# Side-chain swaps in a nanobody against an Oscillibacter DUF3783 domain-containing protein

Target sequence: MAGKILLFGFEDLPAILAVSAAAEPFGAEAVPVARGDYGRPIAALAGLEGGAGVPYAGGPLGGRMMVLCGLEDRLAALLPVLAQAGAGPDCLKAVLTDHNRGWNALRLFEELSRERRALSGK

Starting nanobody sequence: QLQLVESGGGLVQAGGSLRLSCTASGSTYLMGWFRQGPGKEREFVAYIIWTDGGTYYADSVKGRFTISRDNAKNTLYLQMNSLKSEDTAVYYCAAFGRHLVDQEVWGKGTRVTVSS

The two are predicted to dock like this:
Amino acid sequence: MAGKILLFGFEDLPAILAVSAAAEPFGAEAVPVARGDYGRPIAALAGLEGGAGVPYAGGPLGGRMMVLCGLEDRLAALLPVLAQAGAGPDCLKAVLTDHNRGWNALRLFEELSRERRALSGK
Amino acid sequence: QLQLVESGGGLVQAGGSLRLSCTASGSTYLMGWFRQGPGKEREFVAYIIWTDGGTYYADSVKGRFTISRDNAKNTLYLQMNSLKSEDTAVYYCAAFGRHLVDQEVWGKGTRVTVSS
Repeated sequence: MAGKILLFGFEDLPAILAVSAAAEPFGAEAVPVARGDYGRPIAALAGLEGGAGVPYAGGPLGGRMMVLCGLEDRLAALLPVLAQAGAGPDCLKAVLTDHNRGWNALRLFEELSRERRALSGK
Repeated sequence: QLQLVESGGGLVQAGGSLRLSCTASGSTYLMGWFRQGPGKEREFVAYIIWTDGGTYYADSVKGRFTISRDNAKNTLYLQMNSLKSEDTAVYYCAAFGRHLVDQEVWGKGTRVTVSS
């Protein structure tokens, strides 16, 4: 599939544009996700399947997150470039997998936050 | 608390072979090998996507090194063939968590010395 980077919690246009520009040489499209879509499955947001669009009326995630889709073969080169574009450690990053493809943004953000804490050895 | 333990380093003649191992204490999405030669920055060698087995290599090692896994033992391997003096480095095992890919855990490293 074509490479996509789903962006959650990116609140200003310059930040979105910086990521988009950094991703373009890798054949990846940055796709900002509106808060109203936070209830949809991640795979649906990536355009890989249909998913019921249940409107989400809750609050923000509490931080920035991105989901890398179809970019597994270039992660080692892409991750440092994203950090240089302003999406560093304060932006939680996941790859779309069979395990998480049915989760919504809230579920994924919670799990990434848990994993961040566990991996920091604290 | 994910921990990584490498083994298999040593001294080998140019043209020889070594096999490195790395055992992980928990679930990971991706594991890989990086290396740091004398006076150089740490560089990517190879990684494997743990969930589907996809493998990826740096150009400098393609055709000579093979990365593989044993899911039952939660162990990553690096088979290094046709070794060259420029392969001399400390080799580090690295892993990401099950879903998070921007925070890695590193092993302590295992030294490989390739003599001419």

The site on the DUF3783 protein comprised a strand (L92 to V95), a helix (E111 to S120) and loops around E72 and H99. The nanobody's third complementarity-determining region (CDR3) supplied most of the contacts. Its V101 paired backbone to backbone with target K93, while its R98, H99 and L100 formed backbone hydrogen bonds to target E115. Binder Y47 and Y56 met the loop at target E72.

Residues are numbered sequentially along each chain, not by an antibody scheme. All structures and binding effects described here were computed rather than measured.

## Design 1: Y29S and Q103P

Swapping Y29S in CDR1 and Q103P in CDR3 left predicted affinity about the same. Binder Y29 had rested against target V95 and T97, and binder Q103 had hydrogen-bonded to target R116 and S120 while touching L119. Serine lacks the ring and proline the amide, but the new complex could not be modelled reliably, so contacts do not explain the tolerance. The starting design was retained.

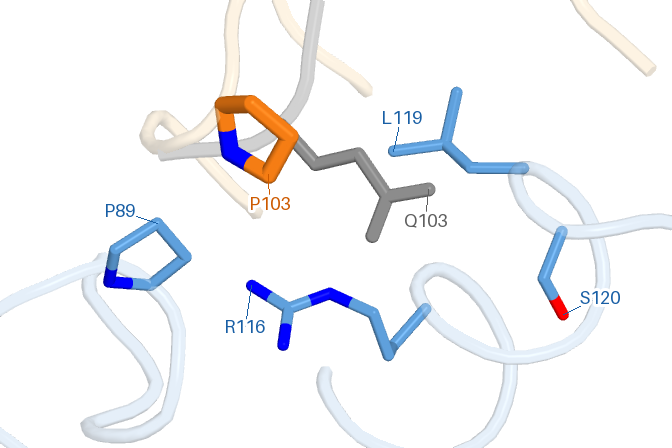
Q103P near target P89, R116, L119 and S120, with the old side chain gray, the new one orange and target residues blue. Each close-up shows one of several predicted models, with close polar atoms joined by dashes; the text follows the consensus of the predictions, so the two can differ.

## Design 2: L100F and Q103M

With the CDR3 swaps L100F and Q103M, the nanobody was predicted to bind more weakly. Its L100 had fitted between target strand residue L92 and helix residues L112, E115 and R116. Phenylalanine may have been too bulky there, and methionine lacks glutamine's hydrogen-bonding amide. The new arrangement was uncertain, and neither swap was kept.

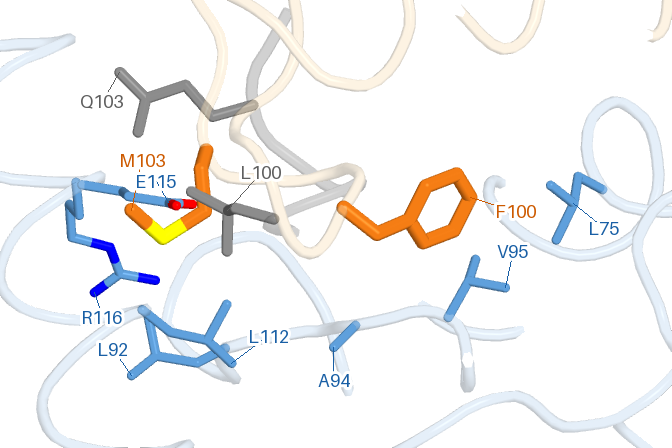
L100F and Q103M with target L92, V95, L112, E115 and R116.

## Design 3: H99N

The single CDR3 swap H99N was computed to be unfavorable. The binder's histidine had hydrogen-bonded to target N100 and lain against W103, E111 and E115. Asparagine can also form hydrogen bonds but offers less surface than a ring, a plausible cost, although no dependable structure was available to show it. Histidine stayed.

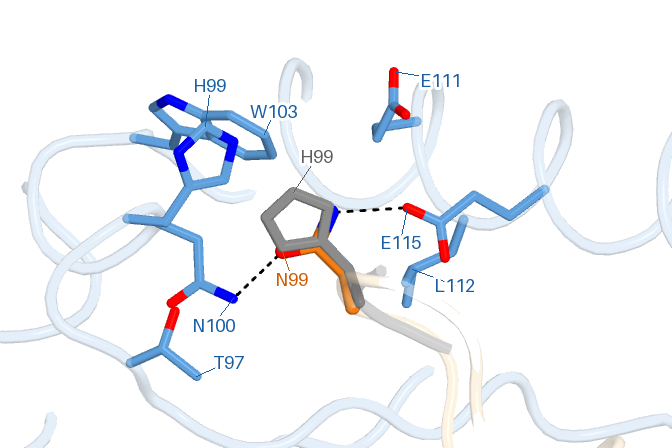
Binder H99N among target H99, N100, W103, E111 and E115.

## Design 4: G54R and F96G

Combining G54R in CDR2 with F96G in CDR3 greatly increased predicted affinity. Binder G54 had made no steady contact, whereas arginine lay against target E72 and formed a salt bridge with it. Binder F96 had only grazed target L79, and its replacement only grazed target L119.

Elsewhere, binder E104 gained a salt bridge to target R116, and binder D102 a hydrogen bond to the target K93 backbone. Binder Q103 let go of target R116 and L119. Both the new charge pair and a resettled CDR3 may have helped, but their shares could not be separated. This became the best design so far.

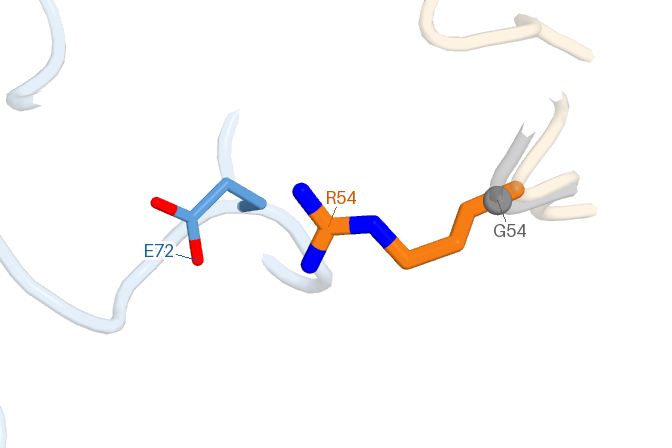
G54R beside target E72.

## Design 5: Y29L and Y56D

Adding Y29L and the CDR2 swap Y56D to design 4 gave what was expected to be a much weaker binder. The lost rings had covered target V95 and T97, and target E72 and D73, respectively. Aspartate may also have been repelled by that acidic pair, though the binder could not be placed with confidence. Both tyrosines were retained.

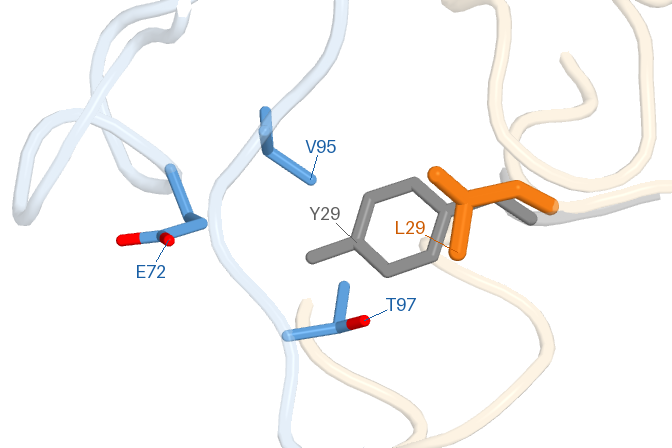
Y29L with target E72, V95 and T97.

## Design 6: L100F and V101P

The neighboring swaps L100F and V101P were computed to be strongly unfavorable and were dropped. Binder V101 had run along target K93, A94 and V95, hydrogen-bonded to the strand's backbone. Proline lacks a backbone NH and suits strand pairing poorly, while phenylalanine may again have crowded the leucine's space. No reliable model emerged to check either inference.

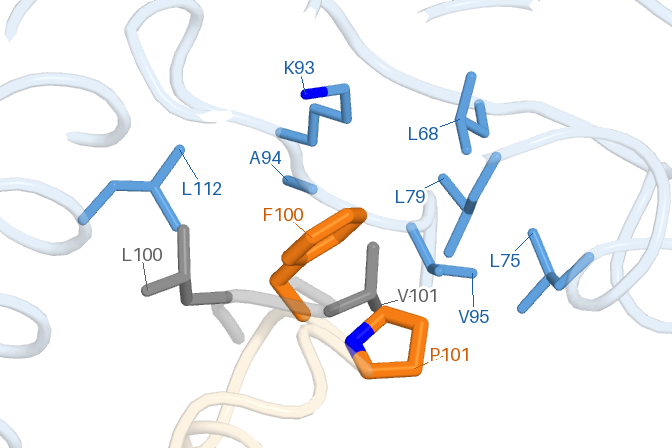
L100F and V101P near target L75, K93, A94, V95 and L112.

## Design 7: Y29F and G97D

When Y29F was paired with G97D in CDR3, predicted affinity decreased sharply. The first swap removed only a hydroxyl from the ring lying on target V95 and T97. The second put an acid where glycine had brushed target E115 and L119, suggesting crowding or repulsion by E115. The resulting geometry was unresolved, and design 4 remained the best design so far.

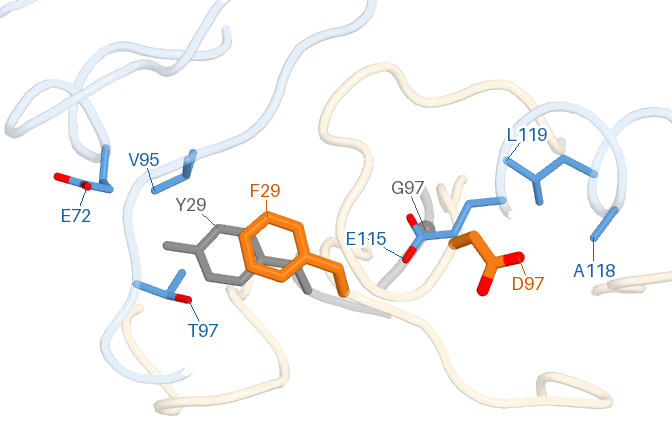
Y29F and G97D with target V95, T97, E115 and L119.

## Design 8: T51D

With T51D alone, in CDR2, the nanobody was predicted to bind more tightly. Threonine had lacked a consistent partner, but aspartate hydrogen-bonded to target loop residue H99. A carboxylate is a good acceptor for a histidine NH, which probably contributed to the gain. Binder Y47 also settled against target L75. The swap was carried forward with G54R and F96G.

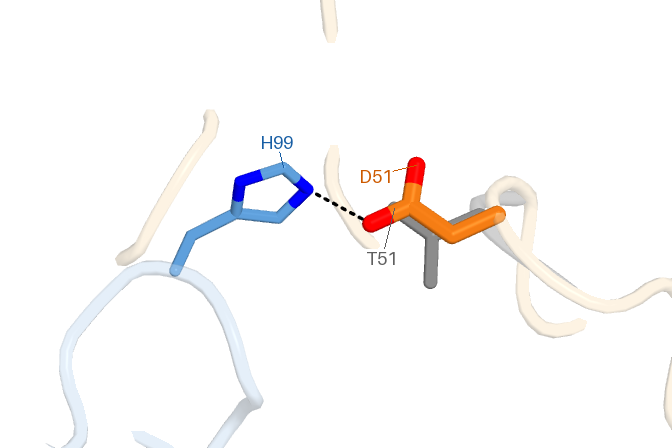
T51D beside target H99.

## Design 9: Y47H and G97P

Y47H, at the start of CDR2, and G97P together decreased predicted affinity relative to design 8. Binder Y47 had hydrogen-bonded to the backbone of target E72, R74 and L75 and rested on L75 and A76. The shorter histidine merely skimmed target E72 and A76.

Proline made fuller contact with target E115 and L119 than glycine had, but binder L2 left target L119, and binder D102 lost its bonds to target R116 and the K93 backbone. The losses apparently outweighed the added packing, and both swaps were set aside.

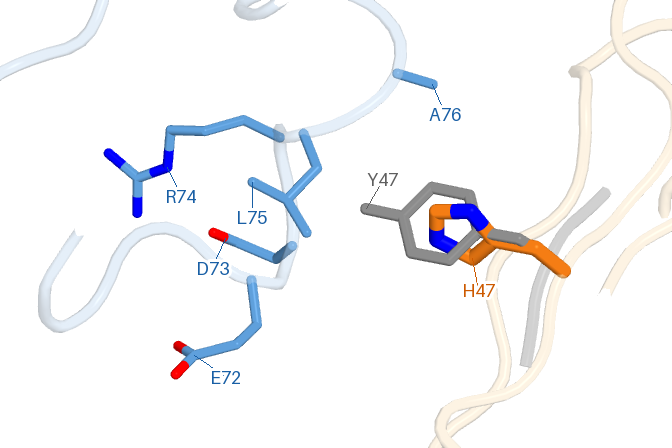
Y47H beside the target segment from E72 to A76.

## Design 10: Y47K

The Y47K variant was expected to be a weaker binder than design 8. Lysine found no lasting contact in place of tyrosine's hydrogen bonds and packing. Binder Y29 moved from target V95 and T97 to E115 and A118, and binder F44 left target A76. This shift suggested that Y47 helped orient the whole nanobody, and it was retained.

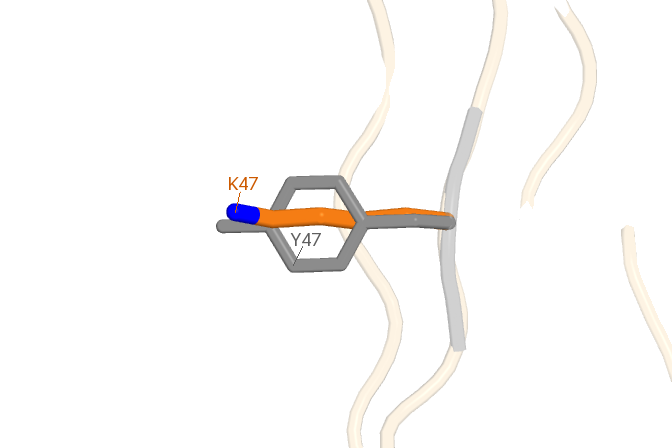
Y47K, with the earlier binder superimposed on the new pose.

## Design 11: G97V and E104Y

A design carrying G97V and E104Y, near opposite ends of CDR3, was predicted to bind far more weakly. Binder E104 had formed a salt bridge with target R116, whereas the uncharged tyrosine only brushed target L79. Valine pressed against target E115 and L119, but binder L2 lost target L119 and binder Y47 lost part of its hold. The missing charge, the added bulk or both may have been responsible. Neither swap was kept.

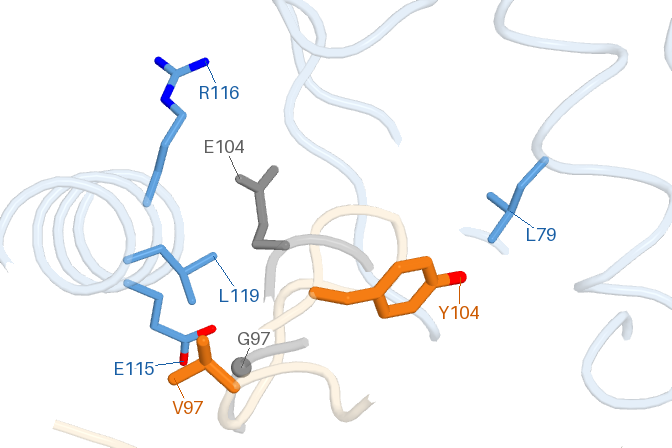
E104Y and G97V with target L79, E115, R116 and L119.

## Design 12: D102E and Q103F

The CDR3 swaps D102E and Q103F were computed to be favorable relative to design 8. Binder Q103 by then had no steady partner, and phenylalanine reached target helix residue L79, a suitably nonpolar neighbor. Glutamate preserved aspartate's salt bridge to target K93 but gave up the bonds to target R116 and the K93 backbone. Binder H99 also lost its hydrogen bond to target N100.

The hydrophobic contact may have more than repaid these polar losses, although neither swap was tested alone. Both entered the best design so far.

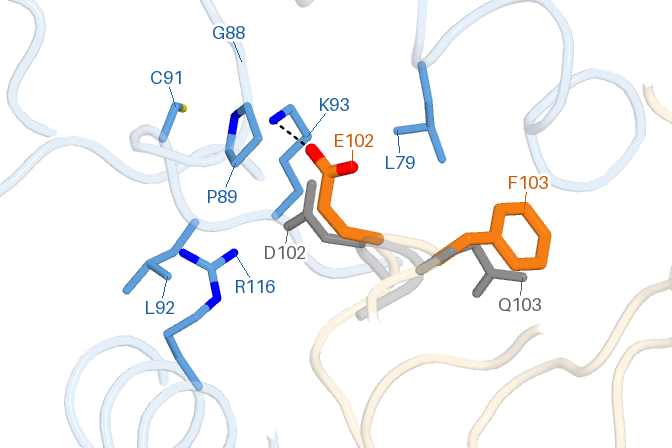
D102E and Q103F near target L79, P89, K93 and R116.

## Design 13: L30A

Introducing L30A into CDR1 of design 12 caused a large decrease in predicted affinity. Leucine had scarcely touched target L75 and alanine made no steady contact, a difference too small to explain the result. However, binder Y29 lost target V95 and T97, which met binder I49 and D51 instead. Leucine may therefore have supported the surrounding loops, and it stayed.

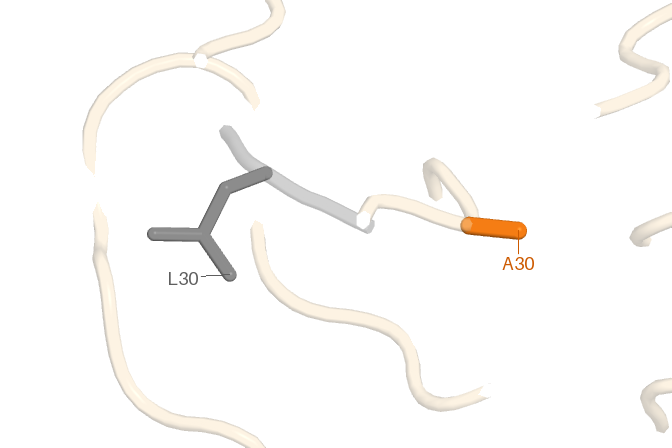
L30A, with the previous binder overlaid on the new pose.

## Design 14: Y47W and Y56K

With Y47W and Y56K, the nanobody was expected to be a far weaker binder. Tryptophan still covered target L75 and A76 but made none of tyrosine's hydrogen bonds to the backbone. Lysine, despite a charge complementary to target E72 and D73, only grazed D73. The salt bridge from binder R54 to target E72 also disappeared, as did the contact of binder F103 with target L79. Fit appeared to matter more than charge or ring size, and the pair was discarded.

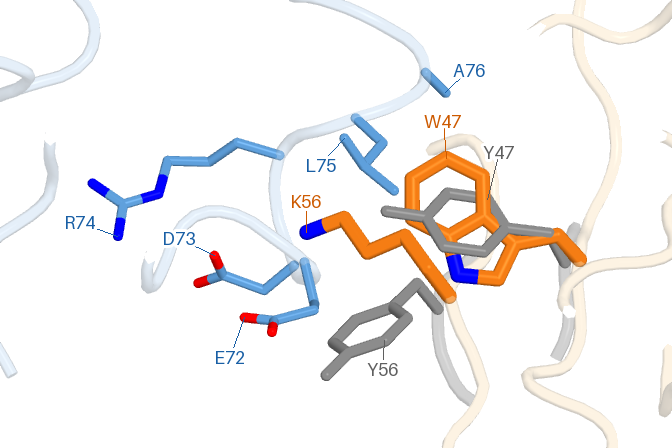
Y47W and Y56K along target E72, D73, R74, L75 and A76.

## Design 15: R54G and E104P

R54G, a return to the starting residue, combined with E104P was computed to be highly unfavorable. Each swap removed a salt bridge, to target E72 and R116 respectively. Glycine found no stable partner, proline leaned on target L119, and binder Y29 slipped off target V95 and T97. The charge pairs probably helped hold the binder in position, though their separate effects were unknown. Design 12 stood.

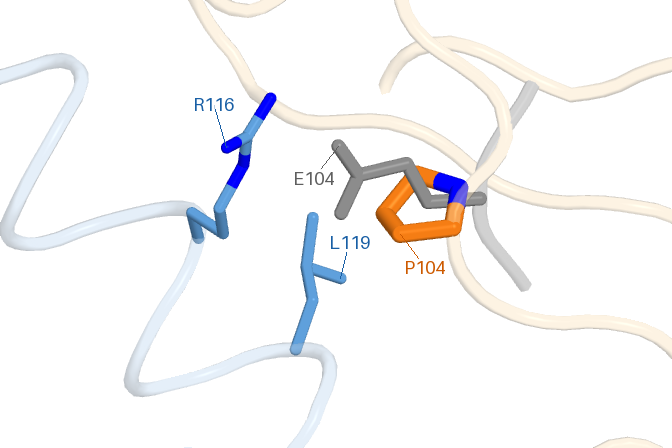
E104P with target R116 and L119.

## Design 16: Y47R

After the single swap Y47R, the nanobody was predicted to bind much more weakly. Arginine still touched target L75 but lost A76 and the hydrogen bonds to the target backbone, and binder F103 left target L79. Like the other replacements here, it apparently could not reproduce tyrosine's placement of a hydroxyl at the tip of a rigid ring.

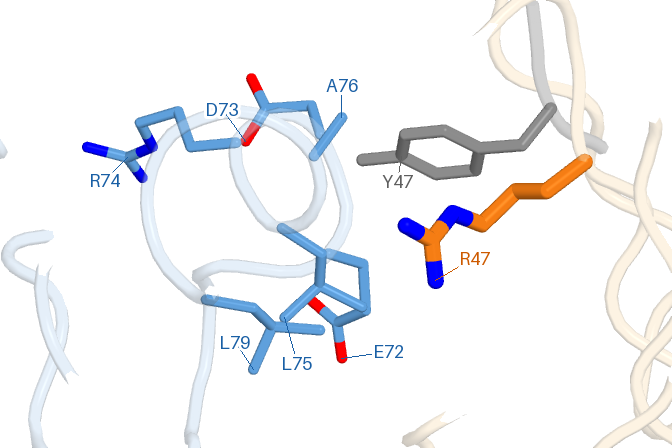
Y47R near target E72 to A76 and L79.

## The resulting nanobody

Design 12 was the best overall, carrying T51D, G54R, F96G, D102E and Q103F. It was predicted to bind far more tightly than the start, and its interface was modelled with confidence.

Final sequence: QLQLVESGGGLVQAGGSLRLSCTASGSTYLMGWFRQGPGKEREFVAYIIWDDGRTYYADSVKGRFTISRDNAKNTLYLQMNSLKSEDTAVYYCAAGGRHLVEFEVWGKGTRVTVSS

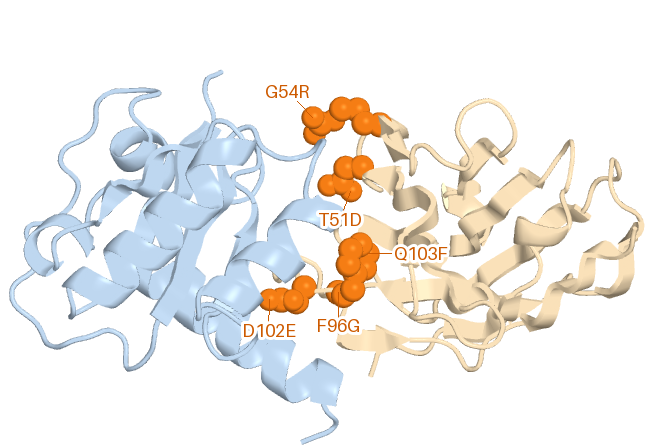
The whole final complex, with the target pale blue, the binder pale orange and side chains that differ from the start as orange spheres.

## What this target wants from a binder

The predictions favored a CDR3 lying between the target's strand and helix, with a histidine ring at binder position 99, leucine at 100 and a strand-compatible valine at 101. Tyrosine at binder position 47, combining packing with hydrogen bonds to the target backbone, was preferred to every design that replaced it. Binder Y29 and Y56 added aromatic packing, with L30 as a likely support.

Around this core, the favored design paired binder D51 with target H99, binder R54 with target E72, binder E102 with target K93 and binder E104 with target R116. It also placed the hydrophobic binder F103 on target L79 and had glycines at binder positions 96 and 97.

The predictions argued most directly against lysine or arginine at binder position 47, alanine at 30 and asparagine at 99. Paired swaps also cautioned against a side chain at 97, phenylalanine at 100, proline at 101, a charge at 56 and removal of the charges at 54 and 104.